The surface of the Streptomyces tail terminator that this antibody covers is mostly loop, with a few helix and strand residues mixed in. It offers aspartates and asparagines, an arginine and a lysine, and nonpolar patches of leucine, proline and aromatic rings. Here we compare a series of variants of an antibody Fv against that surface. All the structures and outcomes described come from model predictions, and none from experiments.

The target sequence: MTAYLLPDSEAIVIEAVGVYLDKEFGVKPTIRVAMPNDWYDLFPLVMIRKSSGTARDSNHLDAGVFTVHAFHNSRREASLLARQVRASLKAACTERFRSKSEPGNPGLSHFKEVTGPLYSPGDTQLNHPDVHRFVASYIVHSHR

The starting Fv: VH: QVQLQESGPGLVKPSETLSLTCTVSGFSLTDYGGHWVRQAPGKGLEWLGVISSDRGTLYNTPFTSRLTISVDTSKNQFSLKLSSVTAADTAVYYCARMSDGTFSHWGQGTLVTVSS VL: EIVLTQSPDFQSVTPKEKVTITCRASQSVLKQLHWYQQKPDQSPKLLIKHASTLESGIPSRFSGSGSGTDFTLTINSLEAEDAATYYCQQTYFNLRTFGQGTKLEIK

In silico complex, binder last:
Amino acid sequence: MTAYLLPDSEAIVIEAVGVYLDKEFGVKPTIRVAMPNDWYDLFPLVMIRKSSGTARDSNHLDAGVFTVHAFHNSRREASLLARQVRASLKAACTERFRSKSEPGNPGLSHFKEVTGPLYSPGDTQLNHPDVHRFVASYIVHSHR
Amino acid sequence: QVQLQESGPGLVKPSETLSLTCTVSGFSLTDYGGHWVRQAPGKGLEWLGVISSDRGTLYNTPFTSRLTISVDTSKNQFSLKLSSVTAADTAVYYCARMSDGTFSHWGQGTLVTVSS
Amino acid sequence: EIVLTQSPDFQSVTPKEKVTITCRASQSVLKQLHWYQQKPDQSPKLLIKHASTLESGIPSRFSGSGSGTDFTLTINSLEAEDAATYYCQQTYFNLRTFGQGTKLEIK
Repeated sequence: MTAYLLPDSEAIVIEAVGVYLDKEFGVKPTIRVAMPNDWYDLFPLVMIRKSSGTARDSNHLDAGVFTVHAFHNSRREASLLARQVRASLKAACTERFRSKSEPGNPGLSHFKEVTGPLYSPGDTQLNHPDVHRFVASYIVHSHR
Repeated sequence: QVQLQESGPGLVKPSETLSLTCTVSGFSLTDYGGHWVRQAPGKGLEWLGVISSDRGTLYNTPFTSRLTISVDTSKNQFSLKLSSVTAADTAVYYCARMSDGTFSHWGQGTLVTVSS
Repeated sequence: EIVLTQSPDFQSVTPKEKVTITCRASQSVLKQLHWYQQKPDQSPKLLIKHASTLESGIPSRFSGSGSGTDFTLTINSLEAEDAATYYCQQTYFNLRTFGQGTKLEIK
């Protein structure tokens, strides 16, 4: 019996977004999967978290839903960052991005927008009133 | 009371690695990032980089290939290593902490001279 | 890339006079622009945060104004101990950029 380990899809997505943000728009935000304690000193900040998903074709495909949070000190700049992340992730999937950092060079292959970038100030603004956030959700497939 | 103090060798030979440590007190590096800023003699301030509270790093563009910032939270220390130094790296090196988006707390600075 | 350009680079000033130093950003930084004072052989000291908020313990003769791209530091009734180099700094963009500095000397 041989166990099969699907690739770390959050790691692939984070890498792809970083590469394409720089390539397509020349921007290098802080990109994280969890909010660090000093998060408000790290703007522009993108937080990406896998919020749901299932393996498809049991050993070959991971279909994940990713929630993207884009933070900046102005609403206009947070909106722009959110739209740049959407475009970058779509381009990475369309061009079949292959990870250079994950074992076996896993790739991305499908992009679907579940919820486009929406202004979502949430609880994060309770402690820092010039914090602005847009939130979006995307389906992204990852594979070996 | 928040304090930061730089330590390390004041003289480094060309092509070697500059290594400095910042010891902090009055706060935890699990709650705040540690920053490095330098100032060449007679020149302005230059931000080098940060290690954030989650140990993520961000380096100023000219230094991305040569700079490493690290942290030892058990000793409440963060460190700078700058490889392949030249005379252009001669500067006073400051460690600093941000508060409310500003550098409100600075170390005293330490001069590092790069010379044969 | 964002550039902060200060003016003047250098100024020789008389005590009790009003001094104005400007900082111009190549892109808007909203109010995320801060002012530091550095005396010879000392570390920088925060004077003004977020364009106009005076840091605790700083004399009221210092004030700041501006938003977007144009910012001003004002010293009313200059004192001899105000001889120093002054830097603006932005924290709106990820790479924390400093201006080139303005040196004030007292006659």

Heavy-chain residues carry the prefix H:, light-chain residues carry L:, and target residues have no prefix. Numbering runs sequentially along each chain and follows no antibody scheme.

At the start, the first two heavy-chain binding loops, CDR-H1 and CDR-H2, lie against Arg32 and the stretch from Pro36 to Leu42. CDR-H3 meets Asp41, while the light chain reaches Lys28, Pro44 and the region around Ser74. Each step makes one substitution in the reference, meaning the best design so far, and is judged against it.

The first step changes H:Asp31 to Leu in CDR-H1 and is predicted to be tolerated, scoring about level with the reference. The aspartate only grazes Asn37 and Asp38, whereas the leucine rests against Asn37. Trading a charge for this bit of packing makes no evident difference, which suggests that the side chain is peripheral. The substitution is not carried forward.

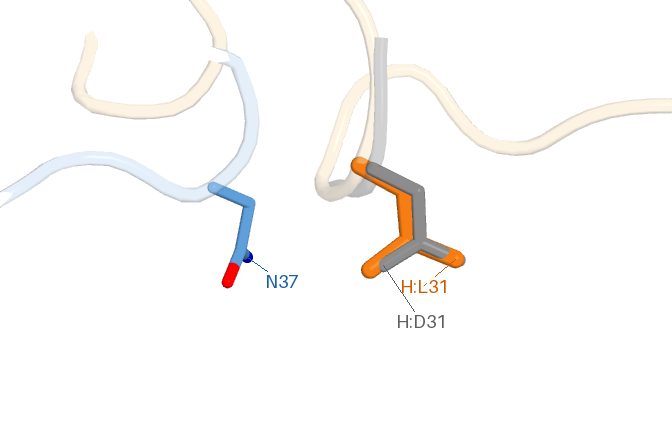
H:Asp31 to Leu beside Asn37, with the old side chain in gray, the new one in orange and the target in blue. Each close-up shows one of several predicted models, with close polar atoms joined by dashes; the text goes by what most predictions agree on, which may be fewer bonds.

Changing H:Ser52 to Thr in CDR-H2 gives a predicted loss. The serine hydrogen-bonds to Arg32 and lies against Leu42, but the threonine variant cannot be placed on the target with confidence. Threonine keeps the hydroxyl and adds a methyl group close to the backbone. That branch may fit poorly here, though there are no reliable contacts to confirm it.

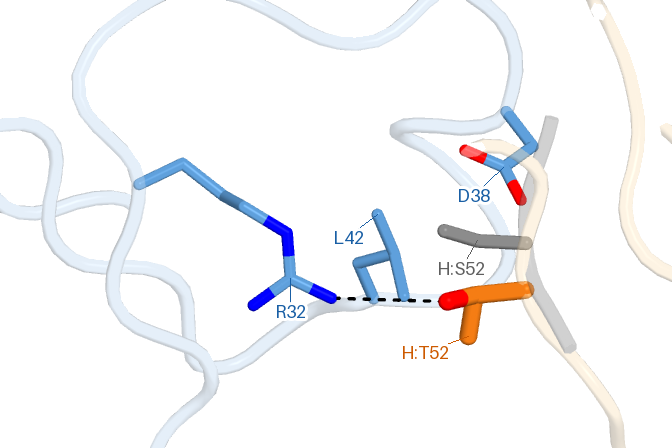
H:Ser52 to Thr, shown with Arg32, Asp38 and Leu42.

At the same position, H:Ser52 to His scores above the reference. Histidine gives up the serine's hydrogen bond to Arg32 and keeps the contact with Leu42, while both packing against Asp38 and hydrogen-bonding to it. Its ring plausibly suits this mixed spot, offering a polar nitrogen to the carboxylate and a flat face for packing. This variant becomes the reference.

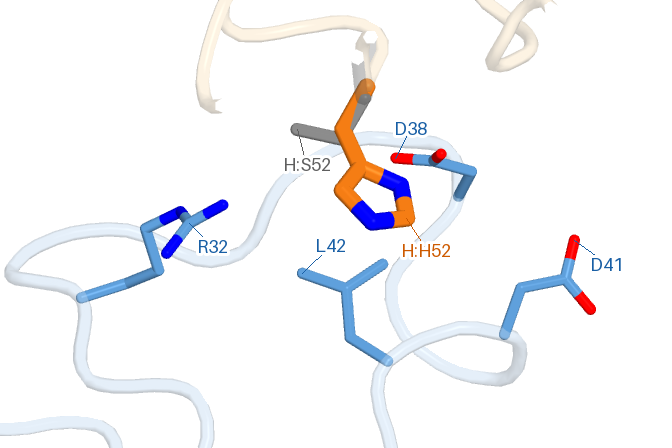
H:Ser52 to His among Arg32, Asp38, Asp41 and Leu42.

The next step, H:His52 to Tyr, is predicted to be damaging. Tyrosine still touches Leu42, but the contacts with Asp38 disappear, and neighboring H:Ser53 loses its hydrogen bond to the Asn37 backbone. An aromatic ring alone does not seem to be enough, perhaps because the longer tyrosine holds its polar group too far out. Histidine stays.

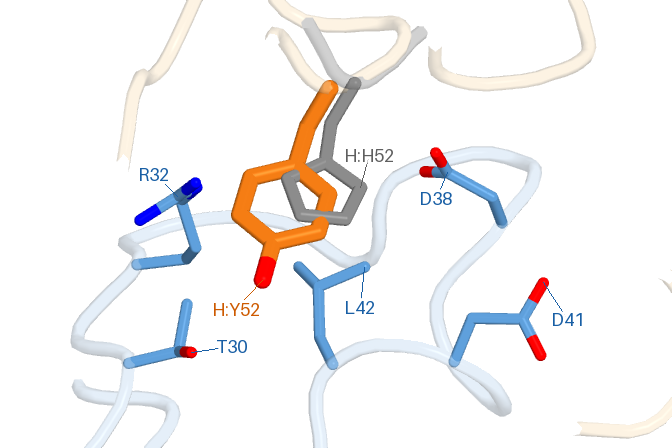
H:His52 to Tyr, with Thr30, Arg32, Asp38, Asp41 and Leu42 drawn.

In CDR-H3, H:Gly101 to Gln is predicted to be advantageous. Glycine offers only a backbone hydrogen bond to Asp41. Glutamine keeps it, packs against Tyr40 and hydrogen-bonds to that residue's backbone. Elsewhere, the H:Asp100 backbone gains a bond to Asp41 and H:Ser53 settles against Asp38, while L:Leu30 leaves Ser74 and L:Gln32 loses its bond to Asp130. The added heavy-chain contacts appear to outweigh the light-chain losses, and H:Gln101 joins H:His52 in the reference.

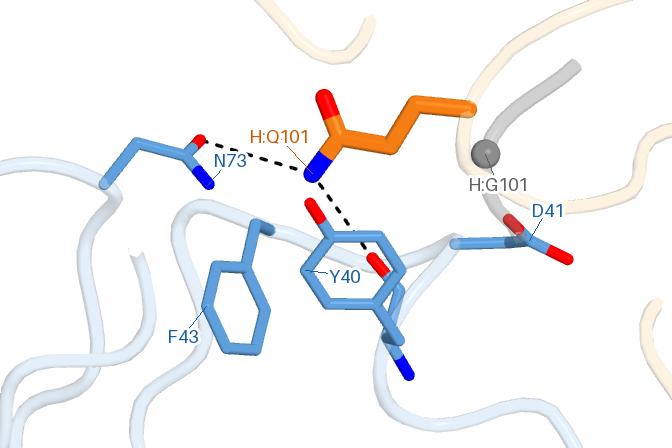
H:Gly101 to Gln near Tyr40, Asp41, Phe43 and Asn73.

Back in CDR-H2, H:Asp54 to Ile brings a large predicted loss. The aspartate forms a salt bridge with Arg32 and sits against both that arginine and Pro36. With isoleucine, no dependable binding arrangement emerges. A hydrocarbon side chain cannot pair with the arginine's positive charge, so the missing salt bridge is a likely cause. The reference keeps its aspartate.

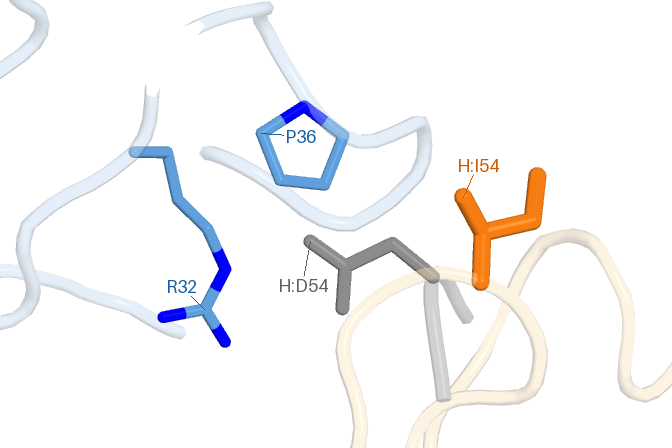
H:Asp54 to Ile by Arg32 and Pro36, with the variant laid onto the reference pose.

Substituting H:Ser99 to Met in CDR-H3 leaves the predicted standing essentially unchanged. Serine and methionine alike only brush Asp41, so the longer side chain seems to find nothing new to hold. L:Leu30 regains its contact with Ser74, without apparent benefit, and the reference remains as it is.

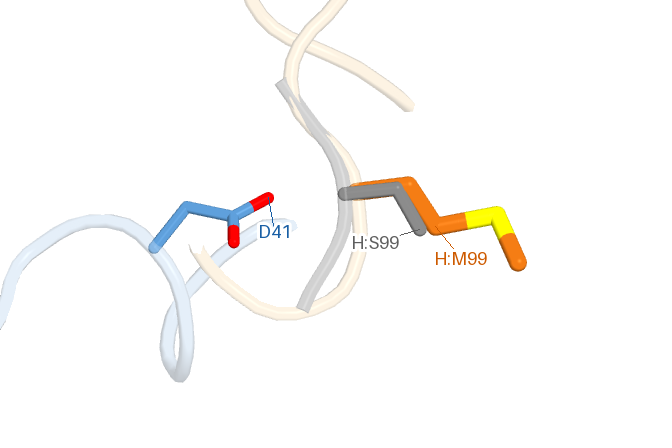
H:Ser99 to Met next to Asp41.

Changing H:Gln101 to Asn gives a variant that scores below the reference. Asparagine carries the same amide on a chain one carbon shorter, and it makes only glancing contact with Tyr40, Asp41 and Asn73. The glutamine's hydrogen bonds are gone, as is the one from the H:Asp100 backbone to Asp41. Reach probably matters here along with the chemical group, and glutamine is retained.

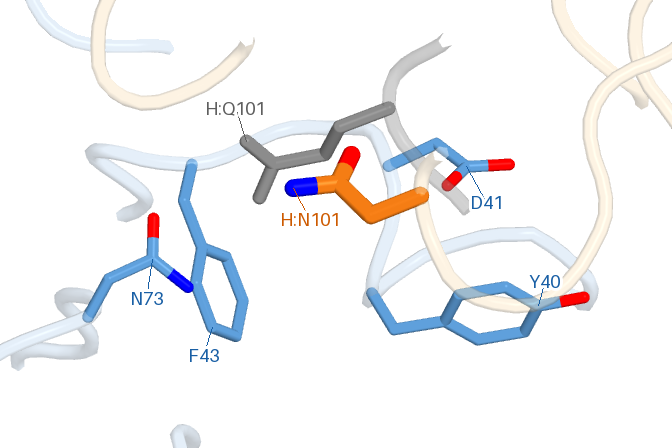
H:Gln101 to Asn, shown with Tyr40, Asp41, Phe43 and Asn73.

On the light chain, L:Phe93 to Ile in CDR-L3 yields a predicted gain. Phenylalanine has no consistent contact with the target, and isoleucine merely skims Phe43 and Pro44. The clearer change is next door, where L:Asn94 gains a hydrogen bond to Thr30. The benefit may therefore be indirect, with the smaller residue letting the loop present its neighbor better. L:Ile93 is carried forward in the new reference.

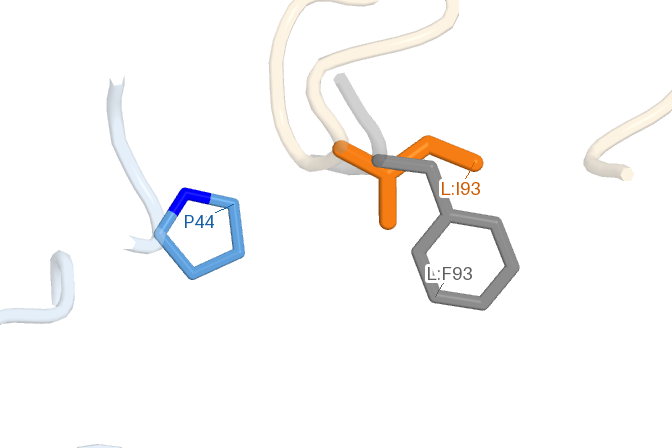
L:Phe93 to Ile beside Pro44.

One residue along, L:Asn94 to Trp scores far below the reference. The asparagine hydrogen-bonds to Thr30 and the Lys28 backbone, whereas tryptophan simply leans on Lys28. L:Tyr92 also loses a hydrogen bond to Glu77. L:Leu30 picks up Ser74 and L:Arg96 bonds to the Phe43 backbone, but these gains do not compensate. The site appears to favor a compact polar group over bulk, and asparagine stays.

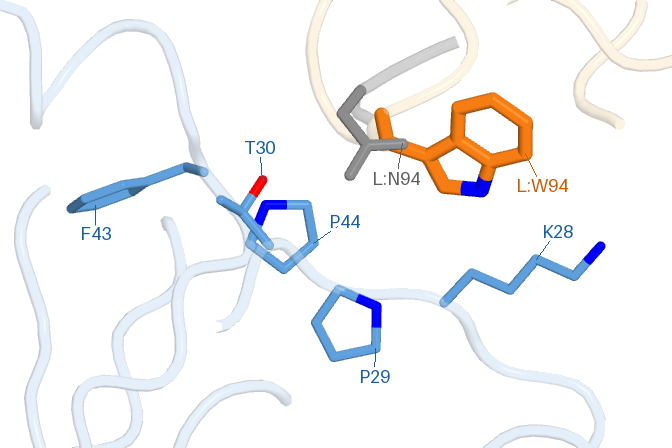
L:Asn94 to Trp among Lys28, Pro29, Thr30, Phe43 and Pro44.

In CDR-H2, H:Ser53 to Lys is predicted to be severely damaging. The serine nestles against Asp38, hydrogen-bonding to its side chain and to the backbone of Asn37 and Asp38. The lysine variant has no trustworthy modelled position. A positive charge might look attractive beside an aspartate, but lysine is probably too long to reproduce this close-range network. The substitution is dropped.

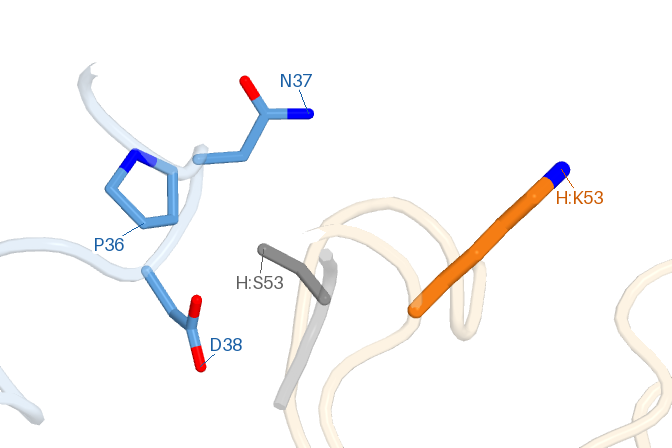
H:Ser53 to Lys with Pro36, Asn37 and Asp38, the variant superimposed on the reference pose.

Taking H:Gln101 to Trp results in a predicted loss. Tryptophan keeps the hydrogen bond to the Tyr40 backbone and spreads over Trp39, Tyr40, Phe43, His128, Asp130 and Val131. In addition, H:Tyr32 gains contact with Tyr40, and H:His35 and H:His52 with Asp41. The backbone bond from H:Gln101 to Asp41 is lost, which may contribute, but the contacts do not fully explain the result. A larger footprint need not make a better design, and glutamine remains.

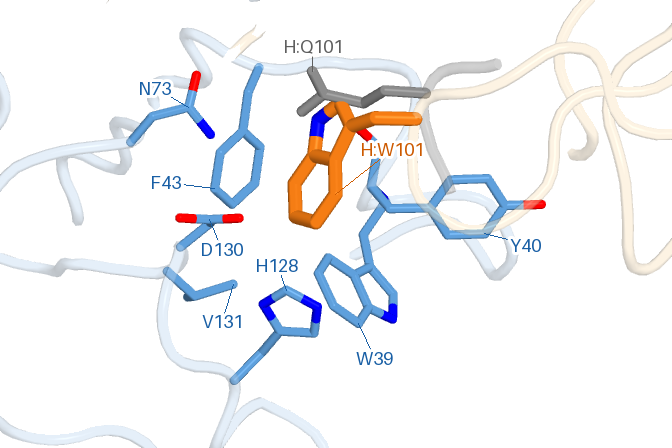
H:Gln101 to Trp, with Trp39, Tyr40, Phe43, Asn73, His128, Asp130 and Val131 drawn.

With H:His52 to Asp, the design scores far below the reference. The aspartate forms a salt bridge with Arg32 and still touches Leu42, but no longer engages Asp38. H:Asp54 stops packing against Arg32, and L:Asn94 loses its bond to Thr30, although the light chain gains packing at Pro44 and Ser74. A further negative charge near Asp38 and H:Asp54 plausibly costs more than the new salt bridge returns. Histidine is kept.

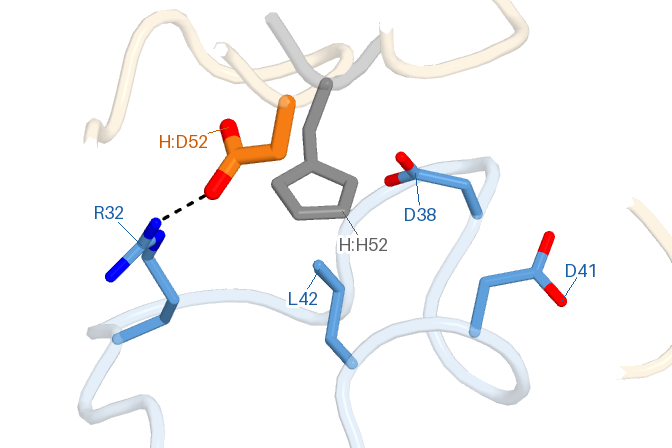
H:His52 to Asp among Arg32, Asp38, Asp41 and Leu42.

In CDR-H1, H:Gly33 to Leu produces a large predicted loss. Glycine hydrogen-bonds to Asp38 through its backbone, and the leucine variant cannot be positioned reliably. Where the main chain comes this close to the target, there may be no room for a bulky side chain, or the loop may need a shape that glycine adopts more easily. The reference is unchanged.

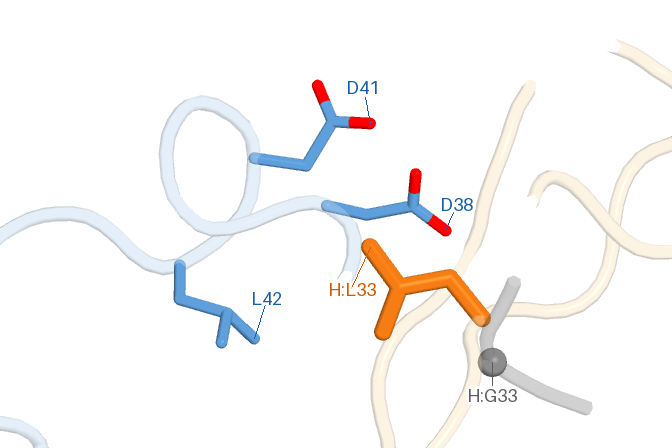
H:Gly33 to Leu near Asp38, Asp41 and Leu42.

The step from H:Asp54 to Phe is predicted to be strongly damaging. Phenylalanine cannot make the aspartate's salt bridge with Arg32, and the variant's placement is uncertain. An aromatic ring could in principle stack against arginine or Pro36, yet it fares badly, as isoleucine does. Together the two results point to the negative charge as the useful feature, and aspartate stays.

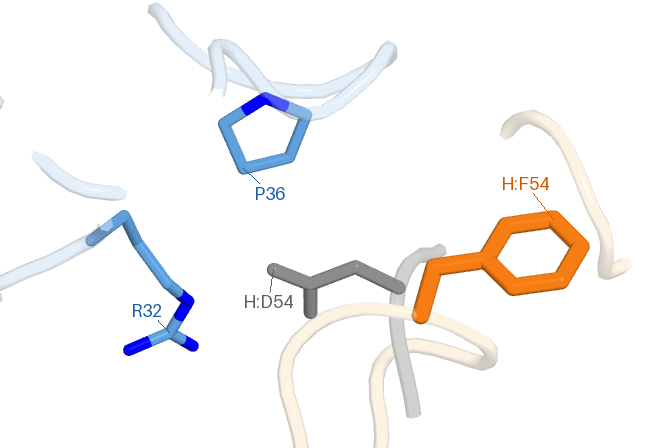
H:Asp54 to Phe by Arg32 and Pro36, with the variant overlaid on the reference pose.

In CDR-H3, H:Met98 to Leu scores below the reference. Both side chains pack against Asp41, so the contacts do not account for the difference. One possibility is that flexible, unbranched methionine fits the space more comfortably than forked leucine. Methionine is retained.

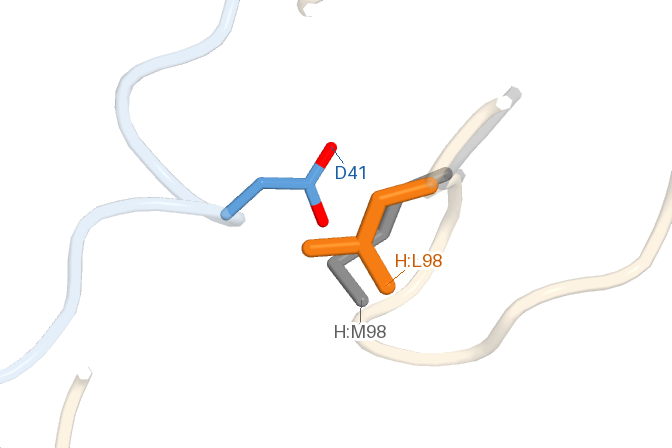
H:Met98 to Leu next to Asp41.

The best design of the series combines H:Ser52 to His, H:Gly101 to Gln and L:Phe93 to Ile. It scores far above the starting Fv, and its interface is predicted with moderate confidence.

Its sequence: VH: QVQLQESGPGLVKPSETLSLTCTVSGFSLTDYGGHWVRQAPGKGLEWLGVIHSDRGTLYNTPFTSRLTISVDTSKNQFSLKLSSVTAADTAVYYCARMSDQTFSHWGQGTLVTVSS VL: EIVLTQSPDFQSVTPKEKVTITCRASQSVLKQLHWYQQKPDQSPKLLIKHASTLESGIPSRFSGSGSGTDFTLTINSLEAEDAATYYCQQTYINLRTFGQGTKLEIK

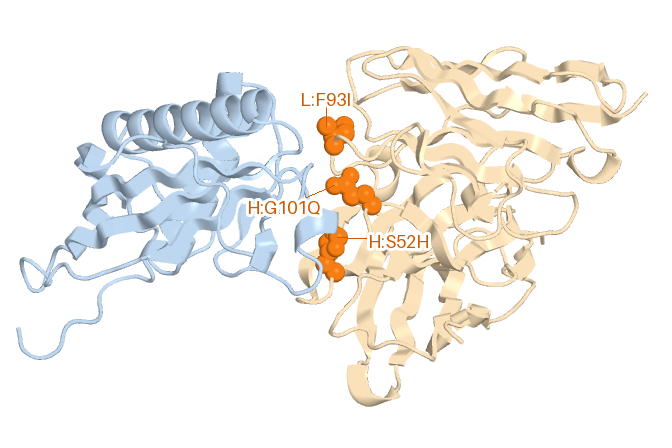
The whole final complex, with the target in pale blue, the binder in pale orange and the side chains that differ from the start as orange spheres.

The predictions favor a binder that meets the target's Asn37 and Asp38 with closely fitted hydrogen bonds. That means leaving H:Gly33 without a side chain, keeping the small hydroxyl of H:Ser53, and using the polar ring of H:His52 to engage both Asp38 and Leu42. Beside them, the negative charge of H:Asp54 pairs with Arg32.

In CDR-H3, they favor H:Met98 against Asp41 and the long amide of H:Gln101, the only residue tried there that bonds to both Asp41 and the Tyr40 backbone. In CDR-L3, they prefer L:Ile93 to phenylalanine, next to a compact L:Asn94 that bonds to Thr30 and the Lys28 backbone. H:Asp31 and H:Ser99 look more permissive, though each is tested with only one alternative.

The predictions weigh most heavily against bulky or long replacements for H:Gly33, H:Ser53 and L:Asn94, hydrophobic replacements for H:Asp54, and an acid in place of H:His52. On this surface, they favor added packing when it comes with well-placed hydrogen bonds.